# Fitting a nanobody to a DUF4178 domain-containing protein

The nanobody covers a patch of β-strands, flanked by a helix and loops, where hydrophobic side chains lie among glutamates and arginines. This surface belongs to a DUF4178 domain-containing protein from unclassified Acidobacteriota.

Target sequence: MAVAGVWVGERSVAIVTKGEDTCLGRLLATRPPSQIRIEMELEEPPRLWAWLDIDDAGERCRLDGAVLGSAVSWTEFRCTPPCWWEAFECDGRLWSFCRTSAGQRQEFKGKVEAGRLTGSQPYAFRATAGDPATDYTVELLFRYDLHR

Starting nanobody: QVQLQESGGGLVMTGGSLRLSCAVSGRTDSIYVMAWFRQAPGKEREFVSGMIWDSGNSYSADSVKDRFTISRDKTKNTVYLQMNSLKPEDTAVYYCAADTKYSLIIRFRPGEFDYWGQGTQVTVSS

Folding the sequences together gives this model.
Amino acid sequence: MAVAGVWVGERSVAIVTKGEDTCLGRLLATRPPSQIRIEMELEEPPRLWAWLDIDDAGERCRLDGAVLGSAVSWTEFRCTPPCWWEAFECDGRLWSFCRTSAGQRQEFKGKVEAGRLTGSQPYAFRATAGDPATDYTVELLFRYDLHR
Amino acid sequence: QVQLQESGGGLVMTGGSLRLSCAVSGRTDSIYVMAWFRQAPGKEREFVSGMIWDSGNSYSADSVKDRFTISRDKTKNTVYLQMNSLKPEDTAVYYCAADTKYSLIIRFRPGEFDYWGQGTQVTVSS
């Protein structure tokens, strides 16, 4: 299977699985899809090496994974910048979270068929709210739909 | 329409403390977010600490959140940065910045802020 090249498309939140009733969980559940670009390098099967760019914001991560037949998997690492901070006020408190999962492996699993790369990735965000800060974890499932 | 002037920088020993001030003048009623940024030589400007002006709710970068505290005095139109337990890696020019545009999502990046002070140097020696 030849997967090398540039894949473009969307990553969206399919479902929030933990923390769905928190301010952050609600924000993420209604967030529009991110626009993504993956530059795949494939030196020798089954290895997958790639760069992931999100929303053309100069933010990127290295992908490390495998291609076996039509099946594709990867984890993210070495994101630049290491943390993409966002904040918002909700219920009188300031929420903040890092959009990257720096230091935590979140495995994407999907497939390539007829120039289309689809799959899903469980993801966890750590967030804080208030002063003194209360810690939260929001877990969700991302859905990917890319084309070459 | 908004002017910002930092003060309080200087030379301090590792483990010491400094308090920076940012005097705010002009259309101060238009301020939504105040923030401190810093820039070390050869590095990009990075977020340090920020605050929603009206509510006083604040957020600091992980690297400083146990050591630095942002505050304000609305009657003096002044924002402060209390810096404790200073380290050599805190050496930088510190900038006060203001964002006068409301947005539901706040991103603490330099491009989100429309007014800037001239900066004050903080040097932390070993």
């Amino acid at each position: 299977m030849a997967v090398a090249g540039v894949w473009v498309g969307e990553r969206s939140v399919a479902i929030v699985t933990k923390g769905e009733d928190t301010c952050l969980g609600r924000l993420l559940a209604t967030r529009p899809p991110s626009q993504i670009r993956i530059e795949m390098e494939l030196e020798e099967p089954p290895r997958l090496w790639a760069w992931l760019d999100i929303d053309d914001a100069g933010e990127r991560c290295r992908l490390d994974g495998a291609v076996l037949g039509s099946a594709v998997s990867w984890t993210e690492f070495r994101c630049t910048p290491p943390c993409w901070w966002e904040a918002f006020e909700c219920d009188g408190r300031l929420w903040s979270f890092c959009r990257t999962s720096a230091g935590q492996r979140q495995e994407f699993k999907g497939k390539v068929e007829a120039g289309r790369l689809t799959g899903s990735q469980p993801y966890a965000f750590r967030a804080t709210a208030g002063d003194p800060a209360t810690d939260y974890t929001v877990e969700l499932l991302f859905r990917y739909d890319l084309h070459r | 329409q908004v002017q910002l002037q930092e003060s309080g920088g200087g030379l301090v020993m590792t483990g010491g403390s400094l308090r920076l001030s940012c005097a705010v003048s002009g259309r101060t009623d238009s301020i939504y977010v105040m923030a401190w940024f810093r820039q070390a030589p050869g590095k990009e400007r990075e977020f340090v600490s920020g605050m929603i002006w009206d509510s006083g709710n604040s957020y600091s970068a992980d690297s400083v959140k146990d050591r630095f505290t942002i505050s304000r005095d609305k009657t003096k139109n002044t924002v402060y940065l209390q810096m404790n337990s200073l380290k050599p890696e805190d050496t930088a020019v510190y900038y006060c910045a203001a964002d006068t545009k409301y947005s539901l999502i706040i991103r603490f990046r330099p491009g989100e802020f429309d007014y800037w002070g001239q900066g004050t140097q903080v040097t932390v020696s070993s």

Every complex here is a computed model, and every outcome is a prediction rather than a measurement. Numbering runs sequentially along each chain and follows no antibody scheme.

At the start, the nanobody's CDR2 loop hydrogen-bonds to target E89, while CDR3 lies along target E86 and A87. Substitutions are always in the nanobody, and each variant is compared with the parent sequence, meaning the best design so far.

## 1. N57→L + I105→F + P110→D

In CDR2, N57 hydrogen-bonds to target E89 and the G92 backbone and rests on L94. In CDR3, I105 touches target L27 and E86, while P110 has no steady partner.

The modelled interaction gets weaker, and the variant cannot be placed reliably on the target. Leucine cannot make asparagine's side-chain hydrogen bonds, a plausible cost, but any of the substitutions could be responsible.

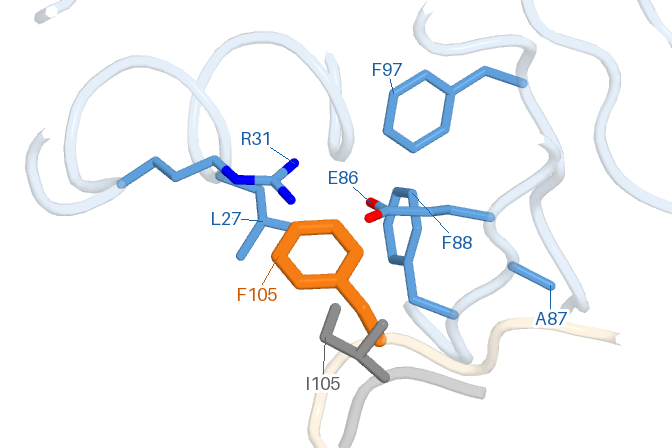
I105→F, with the old side chain gray, the new one orange, and target L27, R31, E86, A87, F88 and F97 blue. The close-ups each come from a single predicted structure, whose polar contacts are dashed; the discussion ignores those that don't recur across predictions.

## 2. R107→M

R107 in CDR3 lies against target E86 and forms a salt bridge with it, despite the nearby positive charges of target R31 and R99.

The substitution is computed to be strongly unfavorable, and no dependable binding geometry emerges. Methionine is long but uncharged, so the salt bridge probably matters more than any relief from repulsion.

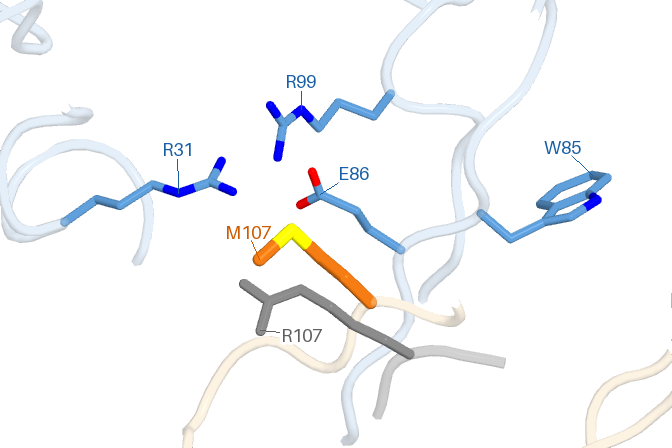
R107→M beside target R31, W85, E86 and R99.

## 3. S58→G + I106→L + R109→Y

S58 in CDR2 grazes target L94. In CDR3, I106 rests on target A87, their backbones hydrogen-bonded, and R109 sits near the like charge of target R99.

By the model, this variant is much less likely to bind. Its placement is uncertain, so contacts cannot identify the cause. Removing a possible charge repulsion is evidently not enough in this combination.

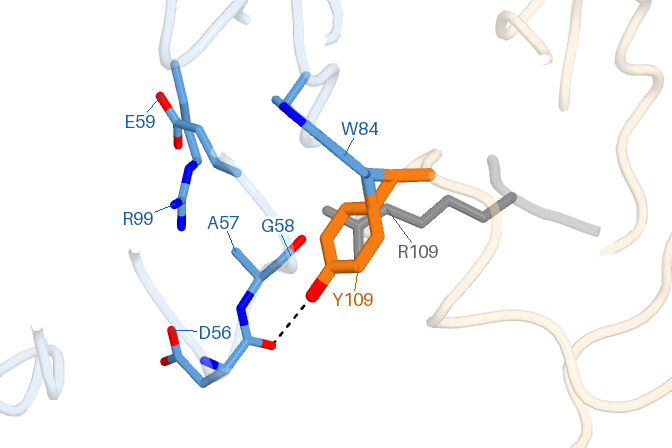
R109→Y with target D56, A57, G58, E59, W84 and R99.

## 4. L104→W

L104 in CDR3 only brushes target A87 and F88.

With tryptophan here, the modelled interaction gets much weaker and has no well-defined arrangement. Light contact need not mean spare room: the large indole may crowd the site or change the shape of the loop.

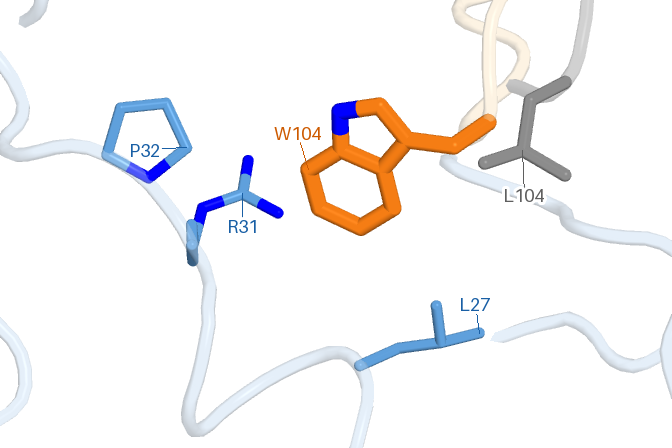
L104→W near target L27, R31 and P32.

## 5. I52→W + L104→G + I105→L

I52 in CDR2 leans on target E89. L104 skims target A87 and F88, and I105 meets target L27 and E86.

The combination is computed to be very unfavorable, leaving the new contacts unresolved. Extra bulk in CDR2 or a more flexible CDR3 could contribute, but their effects cannot be separated.

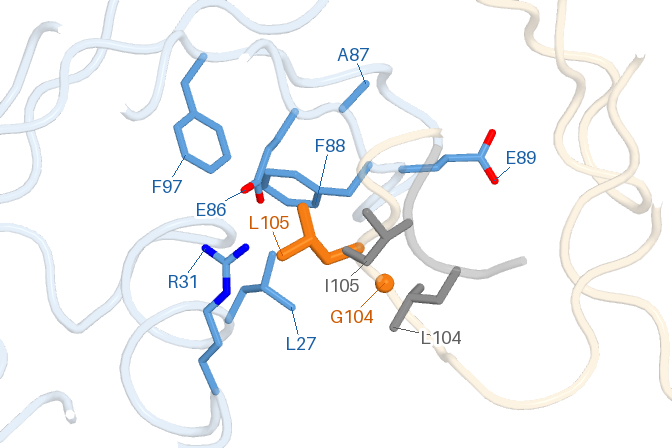
I105→L and L104→G among target L27, R31, E86, A87, F88, E89 and F97.

## 6. L104→D + I106→V + R109→K

These substitutions all fall in CDR3. L104 lightly touches target A87 and F88, I106 pairs its backbone with target A87, and R109 neighbors target R99.

Binding becomes far less likely by the model, which finds no convincing orientation. Valine and lysine are conservative replacements, so suspicion falls on the aspartate, although this variant alone cannot establish that.

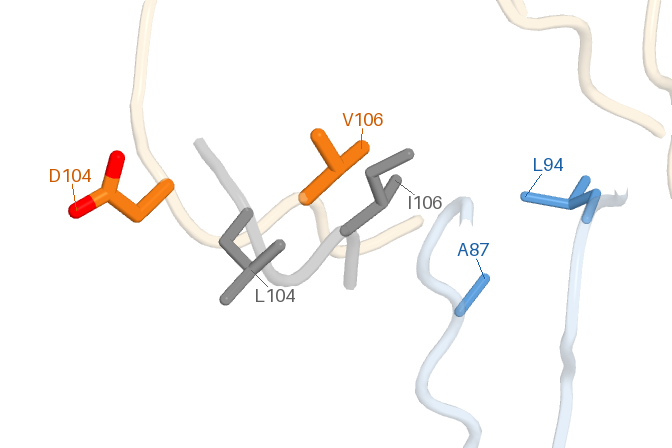
I106→V and L104→D, overlaid on the parent's pose, with target A87 and L94.

## 7. F108→L

The aromatic CDR3 residue F108 sits against target A87.

Leucine makes the modelled interaction much weaker, with no trustworthy complex to inspect. Hydrophobicity alone seems insufficient. A broad, flat ring may cover the small alanine, or support the loop, in a way that a branched side chain cannot.

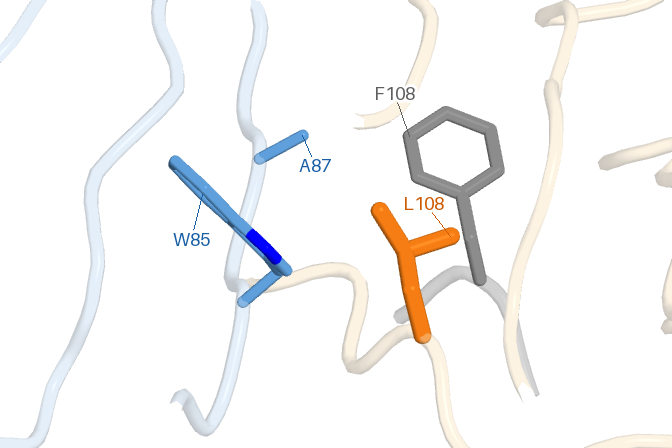
F108→L next to target W85 and A87.

## 8. L104→D

This substitution from variant 6 now appears alone, replacing the leucine that grazes target A87 and F88.

It is computed to be strongly unfavorable, and the nanobody's position is again unsettled. Aspartate could therefore account for much of the loss in variant 6, perhaps because shielding a charge from water beside nonpolar residues is costly.

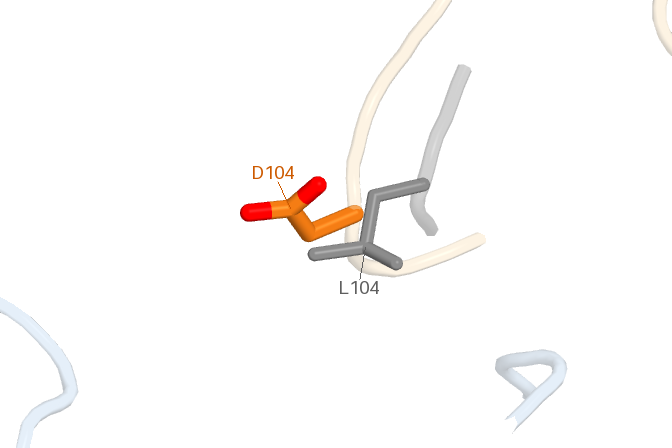
L104→D, with no target residue close enough to be drawn.

## 9. I31→T + N57→L + L104→P

I31 in CDR1 has no consistent target contact. N57 hydrogen-bonds to target E89 and G92 and touches L94, while L104 lies at the fringe of target A87 and F88.

The model makes this variant much less likely to bind and gives it no clear placement. Lost hydrogen bonds at position 57 are a candidate cause, as in variant 1, but the separate effects of threonine and proline are unknown.

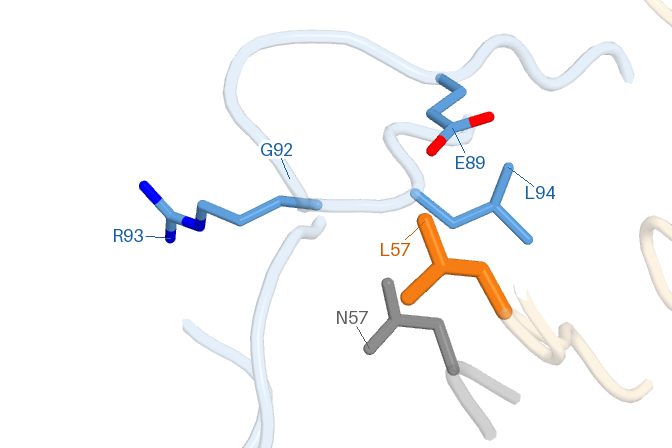
N57→L with target E89, G92, R93 and L94.

## 10. I106→F

I106 nestles against target A87, where the backbones of nanobody and target hydrogen-bond.

The modelled interaction weakens sharply, and the new contacts cannot be read reliably. Phenylalanine offers the same backbone groups, but its larger ring may keep them from approaching the target strand.

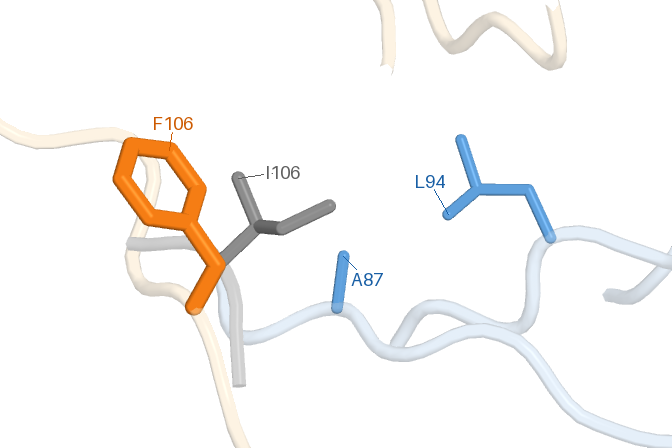
I106→F beside target A87 and L94.

## 11. I105→Y

I105 reaches both L27 in the target's helix and E86 in its strand.

Tyrosine is computed to be unfavorable, and the resulting geometry is uncertain. The ring may fit poorly in this version of the loop, or its hydroxyl may lack a hydrogen-bond partner.

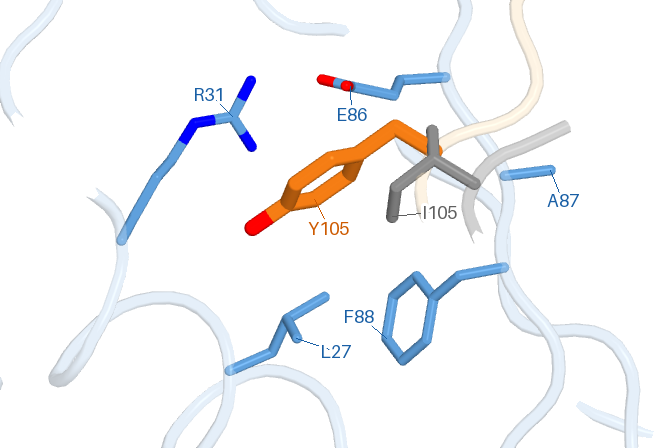
I105→Y among target L27, R31, E86, A87 and F88.

## 12. S55→H + R107→S + F108→I

S55 in CDR2 hydrogen-bonds to target E89, R107 forms its salt bridge with target E86, and F108 covers target A87.

This variant is far less likely to bind, by the model, and lacks a credible docking arrangement. That agrees with variants 2 and 7, where replacing R107 or F108 alone is costly. The histidine's contribution remains unknown.

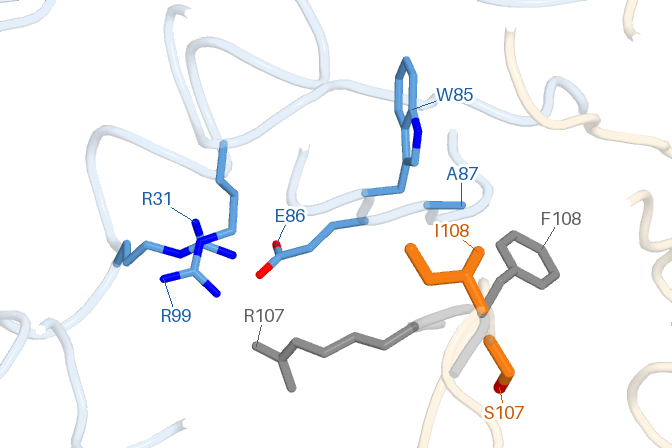
R107→S and F108→I, overlaid on the parent's pose, with target R31, W85, E86, A87 and R99.

## 13. R109→H

R109 lies close to target R99, an apparently repulsive pairing.

Histidine leaves the modelled interaction much weaker, without a settled orientation. The parent's contacts do not explain this. Arginine may help shape CDR3 or respond to acidic target residues nearby, so a like-charge pair is not automatically a defect.

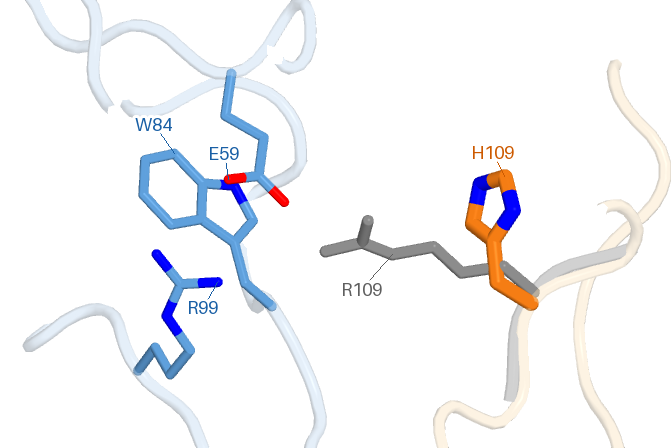
R109→H, overlaid on the parent's pose, with target E59, W84 and R99.

## 14. Y59→S + I105→Q + F108→I

Y59 in CDR2 lies against target W85 and S96. I105 contacts target L27 and E86, and F108 contacts target A87.

Together the substitutions are computed to be highly unfavorable, and no reliable interface appears. Reduced nonpolar packing in CDR3 is a reasonable explanation, though no substitution is isolated. The starting design remains the parent sequence.

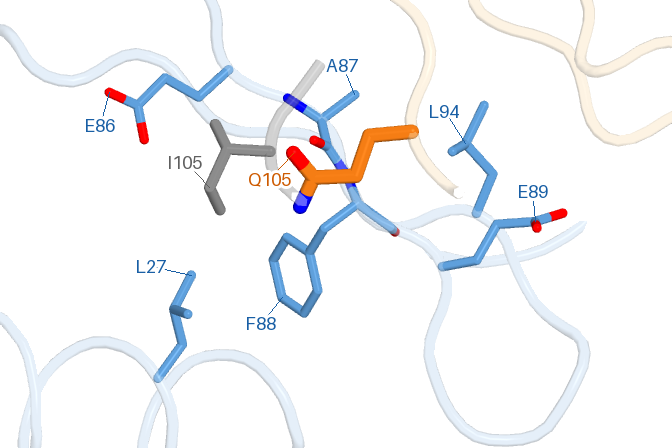
I105→Q, overlaid on the parent's pose, with target L27, E86, A87, F88, E89 and L94.

## 15. Y59→G

This substitution removes the whole side chain of Y59, which rests on target W85 and S96.

The modelled interaction gets much stronger, and the variant becomes the parent sequence. G59 itself only grazes target L94, but the interface rearranges around it. Nanobody framework residue F47 now meets target W85, I52 reaches target L94, and N57 touches target R93. Meanwhile, I105 leaves target L27, and R107 loses both its packing against target E86 and its closeness to target R99.

The tyrosine may have held the nanobody away from a better fit, or glycine may permit a different backbone shape. A residue can make contacts and still hinder the interface as a whole.

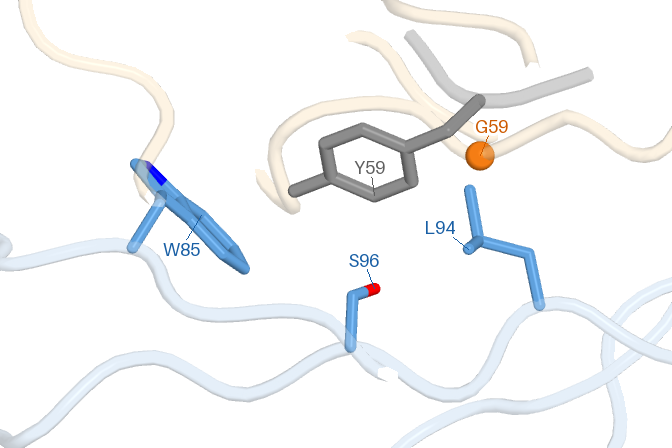
Y59→G with target W85, L94 and S96.

## 16. N57→L + L104→P + I105→F

In the new parent sequence, N57 hydrogen-bonds to target E89 and the G92 backbone and touches R93. L104 now rests on target L27, and I105 on target R31, E86 and F88.

By the model, the variant is much less likely to bind. L57 lies against target E89 and R93 without hydrogen bonds, P104 makes only glancing contacts, and F105 meets target L27, L28, R31 and F88. R107 regains packing against target E86, and R109 forms a salt bridge with target D55. However, nanobody S55 loses its hydrogen bond to target E89, and nanobody K65 its salt bridge to target D135.

The lost polar contacts, especially around target E89, plausibly outweigh the gains, although no single substitution can be blamed.

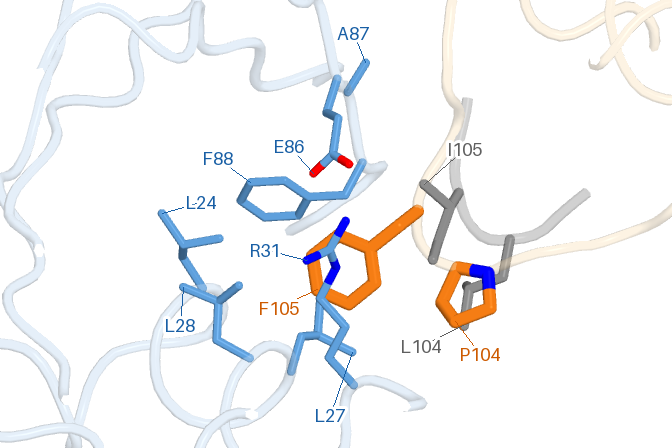
I105→F and L104→P with target L24, L27, L28, R31, E86, A87 and F88.

## 17. I106→L

I106 holds target A87 through packing and a backbone hydrogen bond. Leucine is the same size but branches farther from the backbone.

The substitution is computed to be unfavorable. L106 keeps the same contacts, while N57 gains packing against target E89 and R107 against target E86, so the contacts do not explain the decline. Isoleucine's β-branching may better support an extended backbone alongside the target strand.

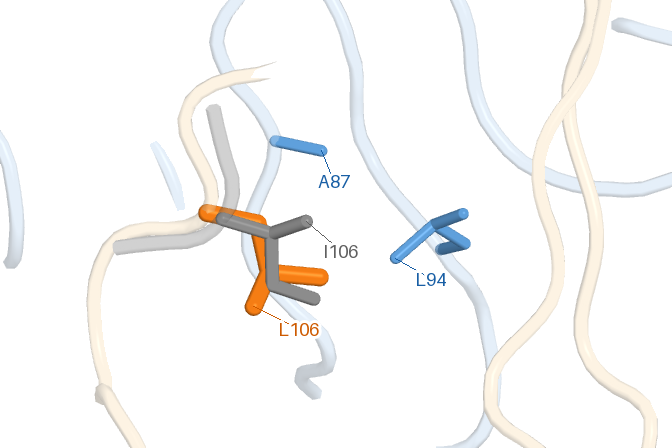
I106→L beside target A87 and L94.

## 18. L104→P + I105→F + G111→K

L104 contacts target L27, and I105 contacts target R31, E86 and F88. Farther along CDR3, G111 has no lasting partner on the target.

The modelled interaction gets stronger, and these substitutions are carried forward. P104 only skims target L27, A87 and F88, while F105 settles among target L24, L27, L28, R31, F88 and F97. K111 hydrogen-bonds to the backbone of target D56. N57 gains packing against target E89 and G92 but loses its hydrogen bond to G92. R107 again lies against target E86, and nanobody F47 and A61 leave target W85.

Phenylalanine appears to fill a largely hydrophobic pocket between helix and strands, perhaps with proline steadying the loop. Variant 16 shares both substitutions, so the contrast points to keeping N57, adding K111, or both.

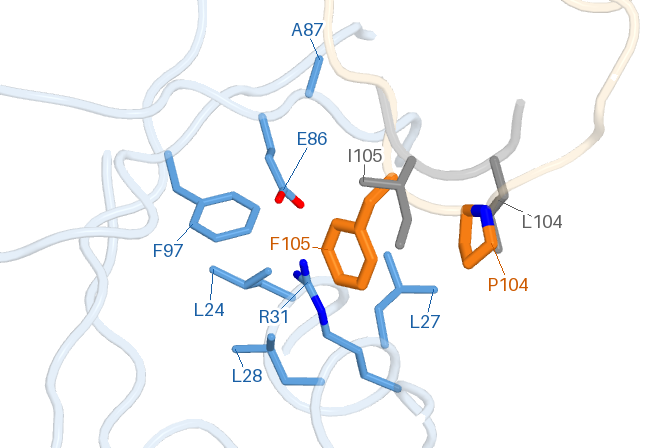
I105→F and L104→P with target L24, L27, L28, R31, E86, A87 and F97.

## The resulting design and what the target wants

The best design overall is variant 18, which carries Y59→G + L104→P + I105→F + G111→K. It is predicted to bind much better than the starting nanobody, with moderate confidence in the modelled interface.

Final sequence: QVQLQESGGGLVMTGGSLRLSCAVSGRTDSIYVMAWFRQAPGKEREFVSGMIWDSGNSGSADSVKDRFTISRDKTKNTVYLQMNSLKPEDTAVYYCAADTKYSPFIRFRPKEFDYWGQGTQVTVSS

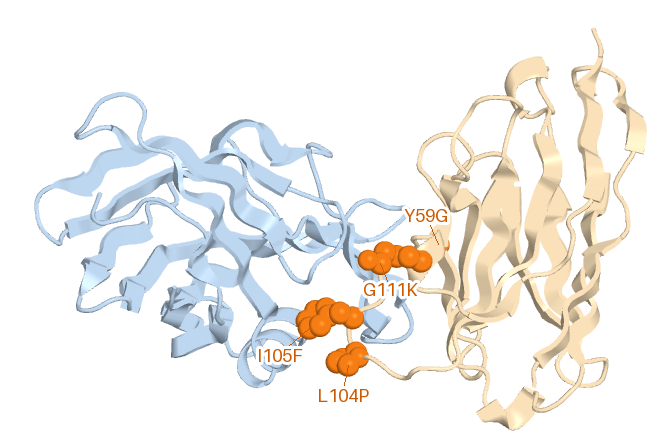
The whole final complex, with the target pale blue, the nanobody pale orange, and side chains that differ from the start as orange spheres.

The predictions favor a hydrophobic center supplied by CDR3. Isoleucine at 106 pairs its backbone with target A87, and phenylalanine at 108 covers target A87 and L94. Phenylalanine at 105 suits the pocket lined by target L24, L27, L28, F88 and F97, though it is favored only in the company of G59, P104 and K111, with N57 retained.

Around that center, the models favor polar partners. Nanobody S55 and N57 hydrogen-bond to target E89, with I52 packed alongside. Arginines at 107 and 109 form salt bridges with target E59 in the final model, and lysine at 111 reaches the backbone of target D56. Glycine at nanobody position 59 gives the clearest predicted gain from a single substitution.

The predictions argue against leucine or phenylalanine at 106, and every variant with leucine at 57 fares worse, though always alongside other changes. In the starting background, they also disfavor tryptophan or aspartate at 104, tyrosine at 105, and giving up the ring at 108 or the arginine at 107 or 109.